Mutations in a minibinder against a Thiothrix DUF5619 protein

The target was the DUF5619 domain-containing protein from Thiothrix, possibly a single domain of it.

Target sequence: MKETNPLPSEFVCKLRSEPDYSGITIIEIEQETPIQDFNAAKQLADNKAEALLESAMLLAFHDGDKGFDSPQHGDECHAGSPIPAYIDYALSHGATLKIDIDKGRFIFFYLAV

Starting binder sequence: QEAPSEEEIIEALKKSVKKYIKLLKKLLKKNGEKPSKYGLKDAFGEFKEPFVHEAAAELGYTDKEEVDYLREKFEELFEEEIEEQ

Folding the sequences together gives this model.
Amino acid sequence: MKETNPLPSEFVCKLRSEPDYSGITIIEIEQETPIQDFNAAKQLADNKAEALLESAMLLAFHDGDKGFDSPQHGDECHAGSPIPAYIDYALSHGATLKIDIDKGRFIFFYLAV
Amino acid sequence: QEAPSEEEIIEALKKSVKKYIKLLKKLLKKNGEKPSKYGLKDAFGEFKEPFVHEAAAELGYTDKEEVDYLREKFEELFEEEIEEQ
């Protein structure tokens, strides 16, 4: 058995009911005709992220058409949280931009690089 | 629901790898680090998952085993690409 004394305050998670988007730019895009699919949404989001951040690295996404999130695991504090894991991952990795296409149908998080 | 051909898989992964390397180089430079071959290898893995999943989505979604295959192939192509640079 490994003898460690973890610092409880760092692993005593404050479970949030909603994500903390402080310091994150949120862009909501709705097209007159709903965007066709994930690949089209991803291209639109990438173009927007490049315009806003100059250089952006994708950190996480939600594909609502297929019910798929990337990544599928959040940080250590995700267990028991109502916040989706991909959101926790993006926030813990320094996301500065969230792009929401078609009212949450496709969601993308980016880090400025 | 059709499975992608081997050529389609490799092409999608090559595009994703090239994009990933380009962005990773920018991240290293922003952090004051050299985007050397060794620097890229040290940073490899932290940010690859969305790029693997982006390629999977482009190919029409794969199950867990297929995504694991794509990840292994992504890693292989990453090594090839940085050796060519």

All structures and changes in binding described here were predicted by a computational model, not observed in experiments.

The first mutant, E54R, had lower predicted affinity than the starting design, which remained the baseline. In the binder's second helix, E54 had formed a salt bridge with target K42 while lying near the like-charged target D46. Arginine reversed this arrangement, pairing with D46 and bringing a positive charge close to K42. It also packed against target L58, while binder H53 lost its hydrogen bond to target S70. The pairing with K42 may have been the more useful of the two.

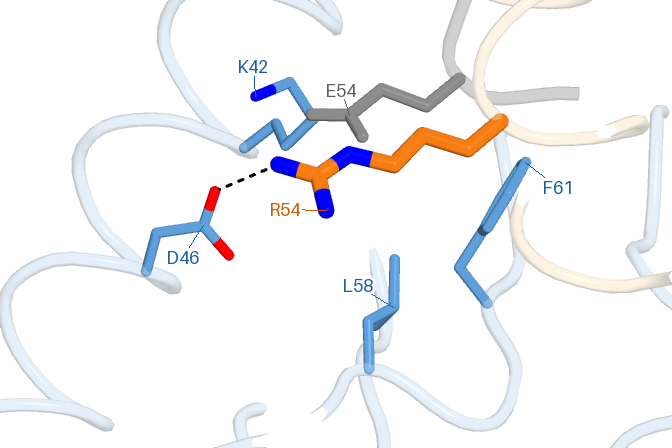
E54R, with the old side chain in gray, the new one in orange, and target K42, D46, L58 and F61 in blue. Throughout, dashed lines are the polar contacts of just the one model drawn; only those that persist from model to model count as bonds in the text.

With L23E, in the first helix, predicted affinity decreased. The leucine had rested against target A56 and M57, whereas glutamate kept only the M57 contact. A charged group is costly to remove from water, and this nonpolar patch probably offered little in return.

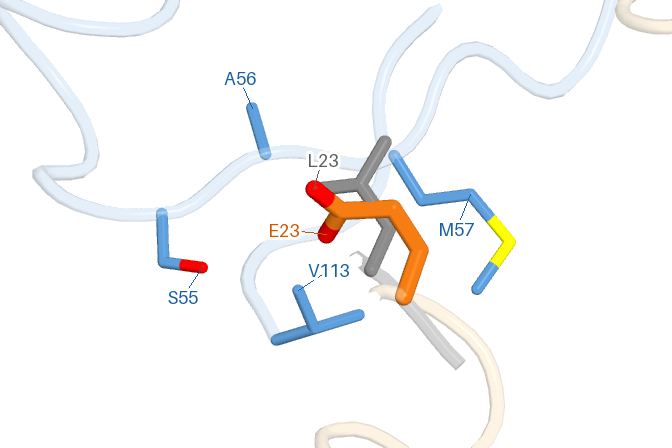
L23E beside target S55, A56, M57 and V113.

At the same position, L23F was predicted to bind far worse. The model could not place this mutant on the target with confidence, so its contacts were unknown. Phenylalanine preserved the hydrophobic character of the site, which suggested that size or shape mattered too: a rigid ring may not have fitted where leucine met target A56 and M57.

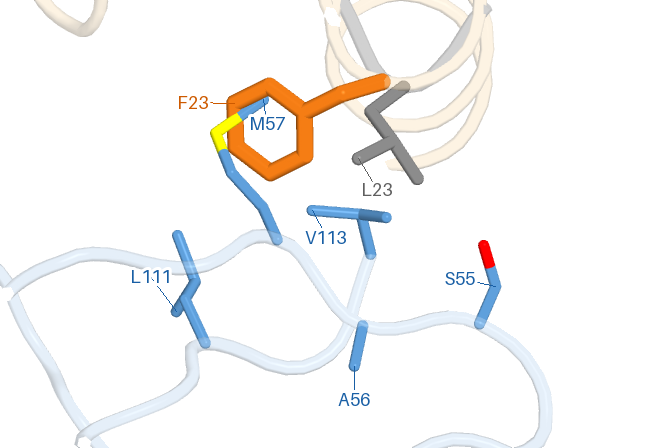
L23F laid onto the baseline's pose, with target S55, A56, M57, L111 and V113.

F47N, in the second helix, made the design much less likely to bind, by the model. The phenylalanine had lain against target M57, L59 and H93, and with asparagine no reliable binding arrangement emerged. A small polar amide presumably could not replace the broad nonpolar surface of the ring.

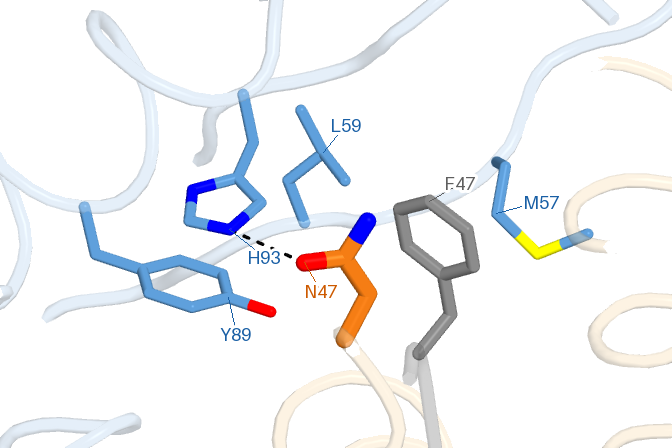
F47N among target M57, L59, Y89 and H93.

The mutation L27I, in the first helix, lowered predicted affinity. Leucine had contacted target V113, while the mutant's placement on the target was uncertain. Isoleucine is the same size but branches closer to the backbone, so an awkward shape was a possible cause, though there were no dependable contacts to confirm it.

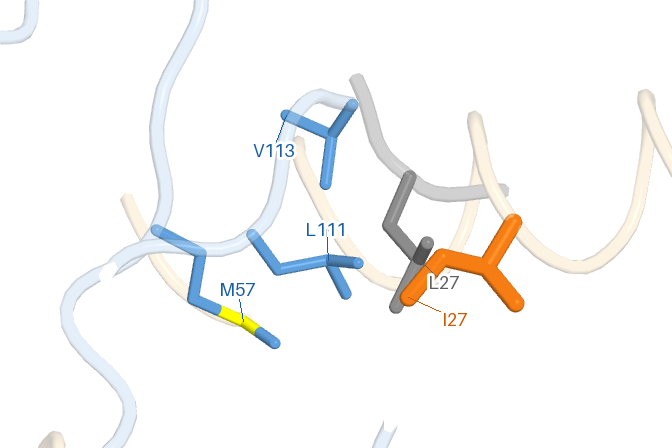
L27I with target M57, L111 and V113.

The double mutant E33I/E46R left predicted affinity about the same and was not kept. Binder position 33, in a loop, made no consistent contact with either side chain. In the second helix, E46 had packed against and hydrogen-bonded to target H93, with its backbone bonded to target Y89. Arginine made only a backbone hydrogen bond to H93, suggesting that the glutamate's side-chain contacts were dispensable.

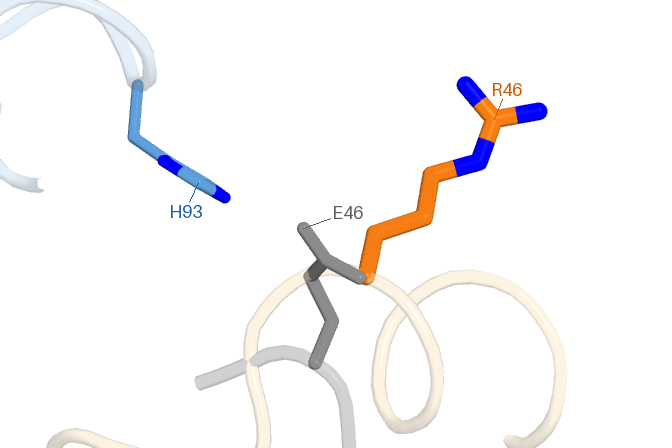
E46R next to target H93.

For E46I/F51Y, predicted affinity was essentially unchanged, and the starting design stayed the baseline. Isoleucine retained the backbone hydrogen bond to target Y89 but gave up the contacts with target H93. Further along the second helix, tyrosine preserved the packing of F51 against target M57 and added both packing on target L58 and a hydrogen bond to its backbone. The two mutations may each have been neutral, or their effects may have cancelled.

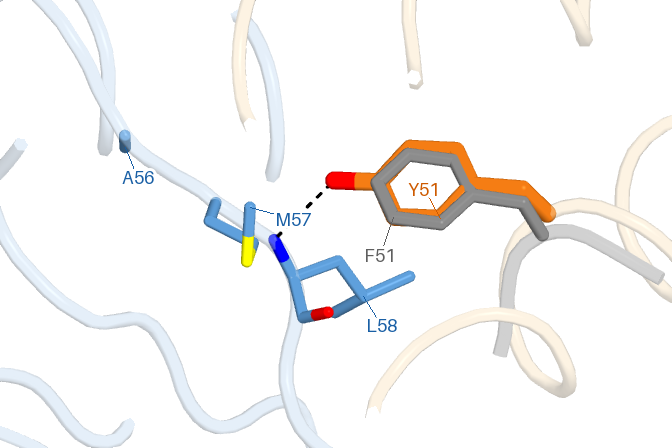
F51Y alongside target A56, M57 and L58.

With P50A the modelled interface improved, and this mutant became the baseline. Proline, within the second helix, had touched target L58 and L59; alanine touched target L59 and Y89. Elsewhere, binder E54 gained packing on L58, binder E58 packed against target K42 and formed a salt bridge with it, and binder H53 lost contact with target F61. Proline lacks the backbone hydrogen that a regular helix uses for bonding, so replacing it may have let the helix settle more favorably on the target.

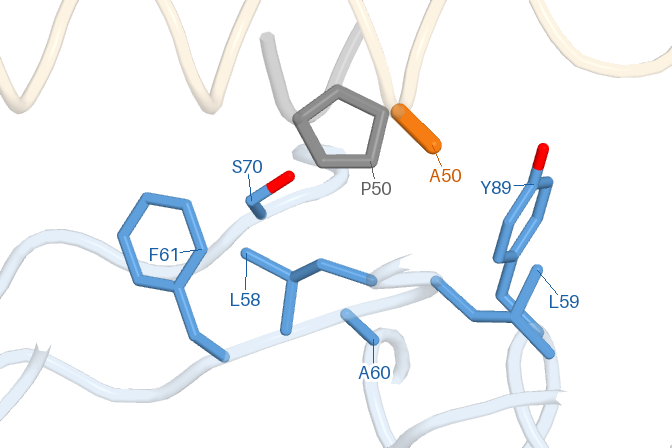
P50A with target L58, L59, A60, F61, S70 and Y89.

H53G, made on the P50A background, produced a large increase in predicted affinity and was carried forward. This second-helix histidine had packed against target F68, S70 and P71, whereas glycine only grazed target F61 and S70. Meanwhile, binder E49 gained contacts with target P71 and Y89, and binder E58 stopped packing on target K42. One reading was that the histidine, despite its contacts, had been an obstacle, and that removing it let the neighboring helical turn fit more closely.

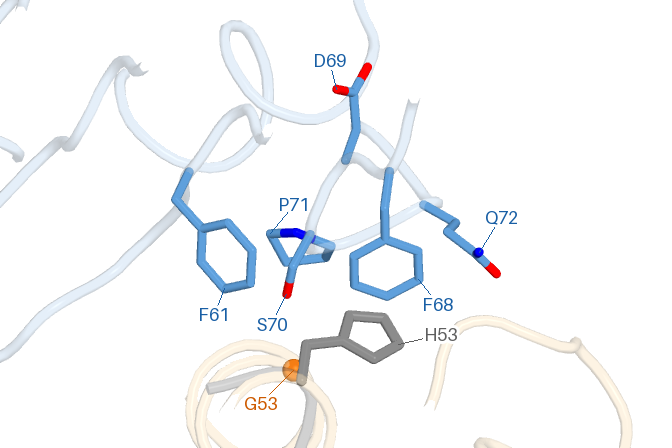
H53G near target F61, F68, D69, S70, P71 and Q72.

K41R made no appreciable difference to predicted affinity, so the baseline remained P50A/H53G. Neither lysine nor arginine engaged the target steadily from this part of the second helix, and the charge was conserved, which probably left the interface undisturbed.

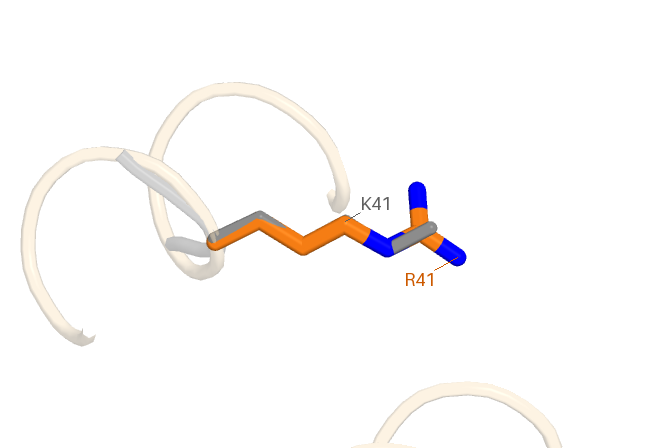
K41R, with no target residue close enough to be drawn.

Tested alone, E46R was predicted to bind about as well as the baseline and was set aside. The backbone hydrogen bonds from binder position 46 to target Y89 and H93 persisted, while the glutamate's packing and side-chain hydrogen bond with H93 disappeared. This supported the inference that the position worked mainly through its backbone.

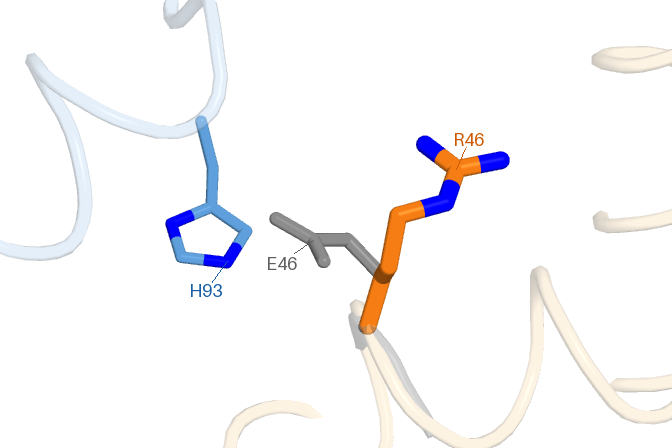
The single mutation E46R beside target H93.

After K26Y, in the first helix, predicted affinity held roughly level, and the lysine was retained. It had donated a hydrogen bond to target S55 and leaned against target V113. Tyrosine packed against both residues without that bond, so the added surface contact may have made up for the lost polar one.

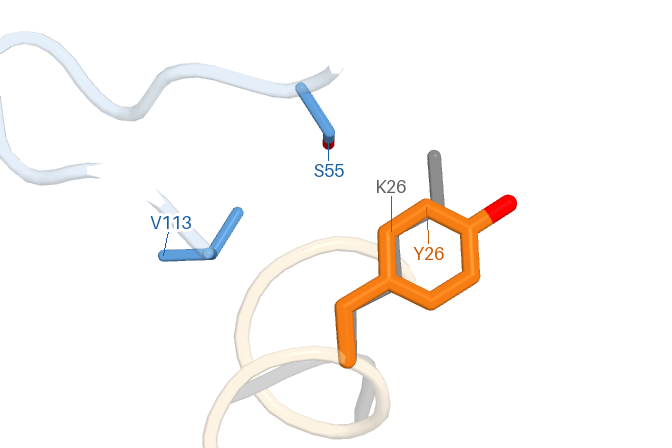
K26Y with target S55 and V113.

The first-helix pair L24R/L27A had little net effect on predicted affinity and was not adopted. L24 had only brushed target M57 and L27 had packed against target V113; neither replacement made a lasting contact. Binder L23 now reached V113, and binder K30 moved its hydrogen bond from the backbone of target A112 to that of V113. Binder E46 lost a hydrogen bond to target H93, and binder A50 lost contact with target Y89. Neighbors may have covered for the missing leucine, which suggested that the earlier L27I penalty came from isoleucine's shape more than from any strict need for leucine.

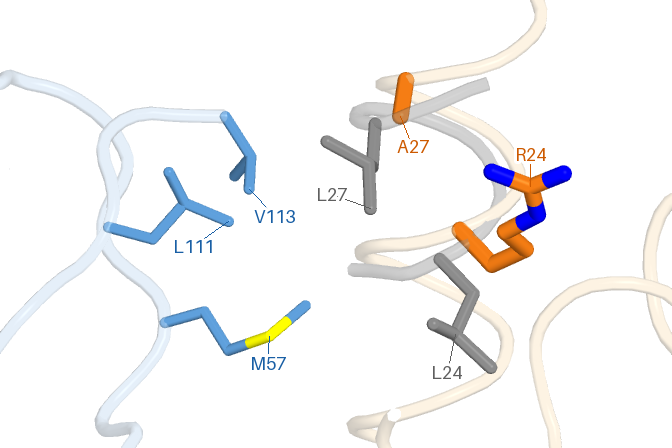
L24R/L27A with target M57, L111 and V113.

Under K30F/F51V the modelled interface deteriorated sharply. In the first helix, K30 had hydrogen-bonded to the backbone of target A112 and packed against target V113; phenylalanine, with no side-chain donor, made only glancing contact with V113. In the second helix, valine lost the contact that F51 had made with target M57, although binder Y20 now touched that methionine. Either loss could have been costly, and the pair did not separate them.

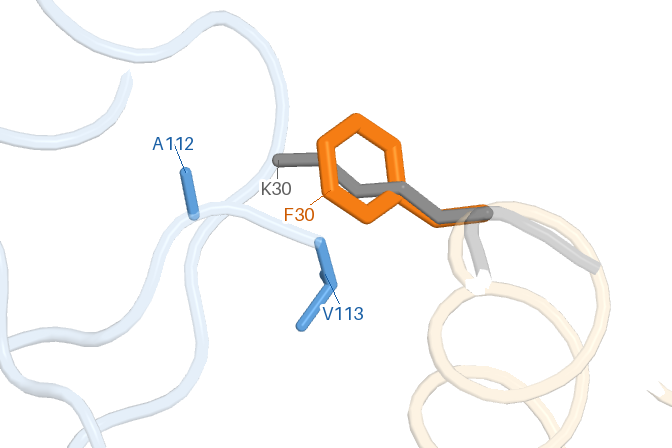
K30F beside target A112 and V113.

Y38E/F47Y gave about the same predicted affinity as the baseline, which was kept. Binder position 38, in the second helix, had no stable target contact before or after. At position 47, tyrosine preserved the ring's packing against target M57, L59, H93 and L111 and added a hydrogen bond to the H93 backbone. Set beside F47N, this suggested that the ring was what mattered, with the extra bond perhaps only repaying the cost of taking a hydroxyl out of water.

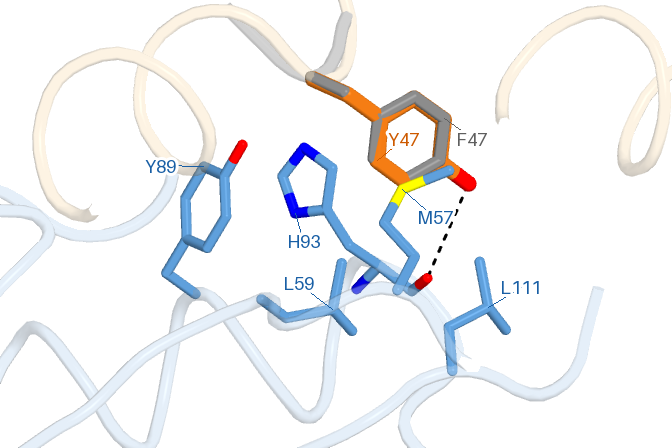
F47Y among target M57, L59, Y89, H93 and L111.

With K26N, predicted affinity scarcely moved, and the baseline stood. Asparagine reproduced both the hydrogen bond to target S55 and the contact with target V113. Together with K26Y, this implied that binder position 26 did not need a positive charge.

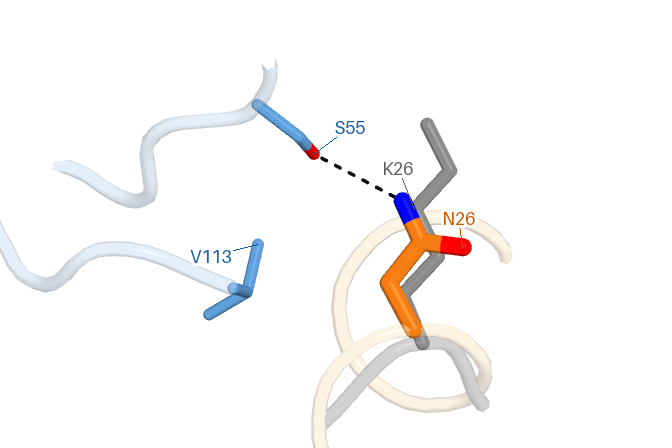
K26N next to target S55 and V113.

The combination E46R/V67L increased predicted affinity and became the baseline. Arginine kept the backbone hydrogen bonds to target Y89 and H93 and the packing on H93, and exchanged the side-chain bond to H93 for one to the backbone of target S92. In the third helix, leucine packed against target F68, as valine had. Because E46R alone had been neutral on the same baseline, the gain appeared to require V67L, by itself or in concert with the arginine. Leucine's longer reach or greater preference for helices may have helped, but its unchanged contact partner did not explain the result.

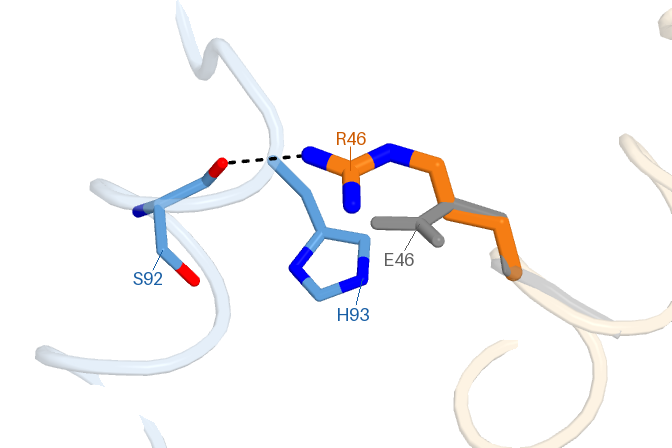
E46R with target S92 and H93.

The best design overall carried E46R/P50A/H53G/V67L. It was predicted to bind far better than the starting design, and the model was confident of its interface.

Final binder sequence: QEAPSEEEIIEALKKSVKKYIKLLKKLLKKNGEKPSKYGLKDAFGRFKEAFVGEAAAELGYTDKEELDYLREKFEELFEEEIEEQ

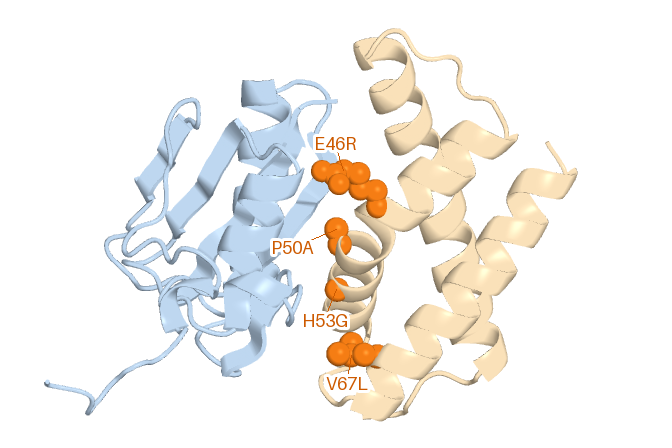
The whole final complex, with the target in pale blue, the binder in pale orange, and side chains that differ from the start as orange spheres.

Overall, the predictions favored a binder that covered the nonpolar surface around target M57, L59 and L111. That meant an aromatic ring at binder position 47, either phenylalanine or tyrosine, and leucine at 23. An aromatic residue at binder position 51 against target M57 and lysine at 30 reaching the target's terminal backbone both looked worth preserving, although the evidence came from losing them together. Glutamate was preferred to arginine at binder position 54, where it paired with target K42.

Where the second helix passed target L59, F61, S70 and Y89, the model favored small residues, alanine at binder position 50 and especially glycine at 53. It also favored leucine at binder position 67 against target F68, tested only alongside R46. Position 46 consistently supplied backbone hydrogen bonding to target Y89 or H93 and, like binder position 26, accepted varied side chains.

The choices to avoid, by these predictions, were glutamate or phenylalanine at binder position 23, isoleucine at 27, a small polar residue at 47, proline at 50, histidine at 53 and charge reversal at 54. Mutants with changes away from the interface, at binder positions 33, 38 and 41, showed no predicted benefit, and an added hydrogen bond was no guarantee of one. The largest predicted gain came from removing a side chain, apparently giving the second helix room to fit.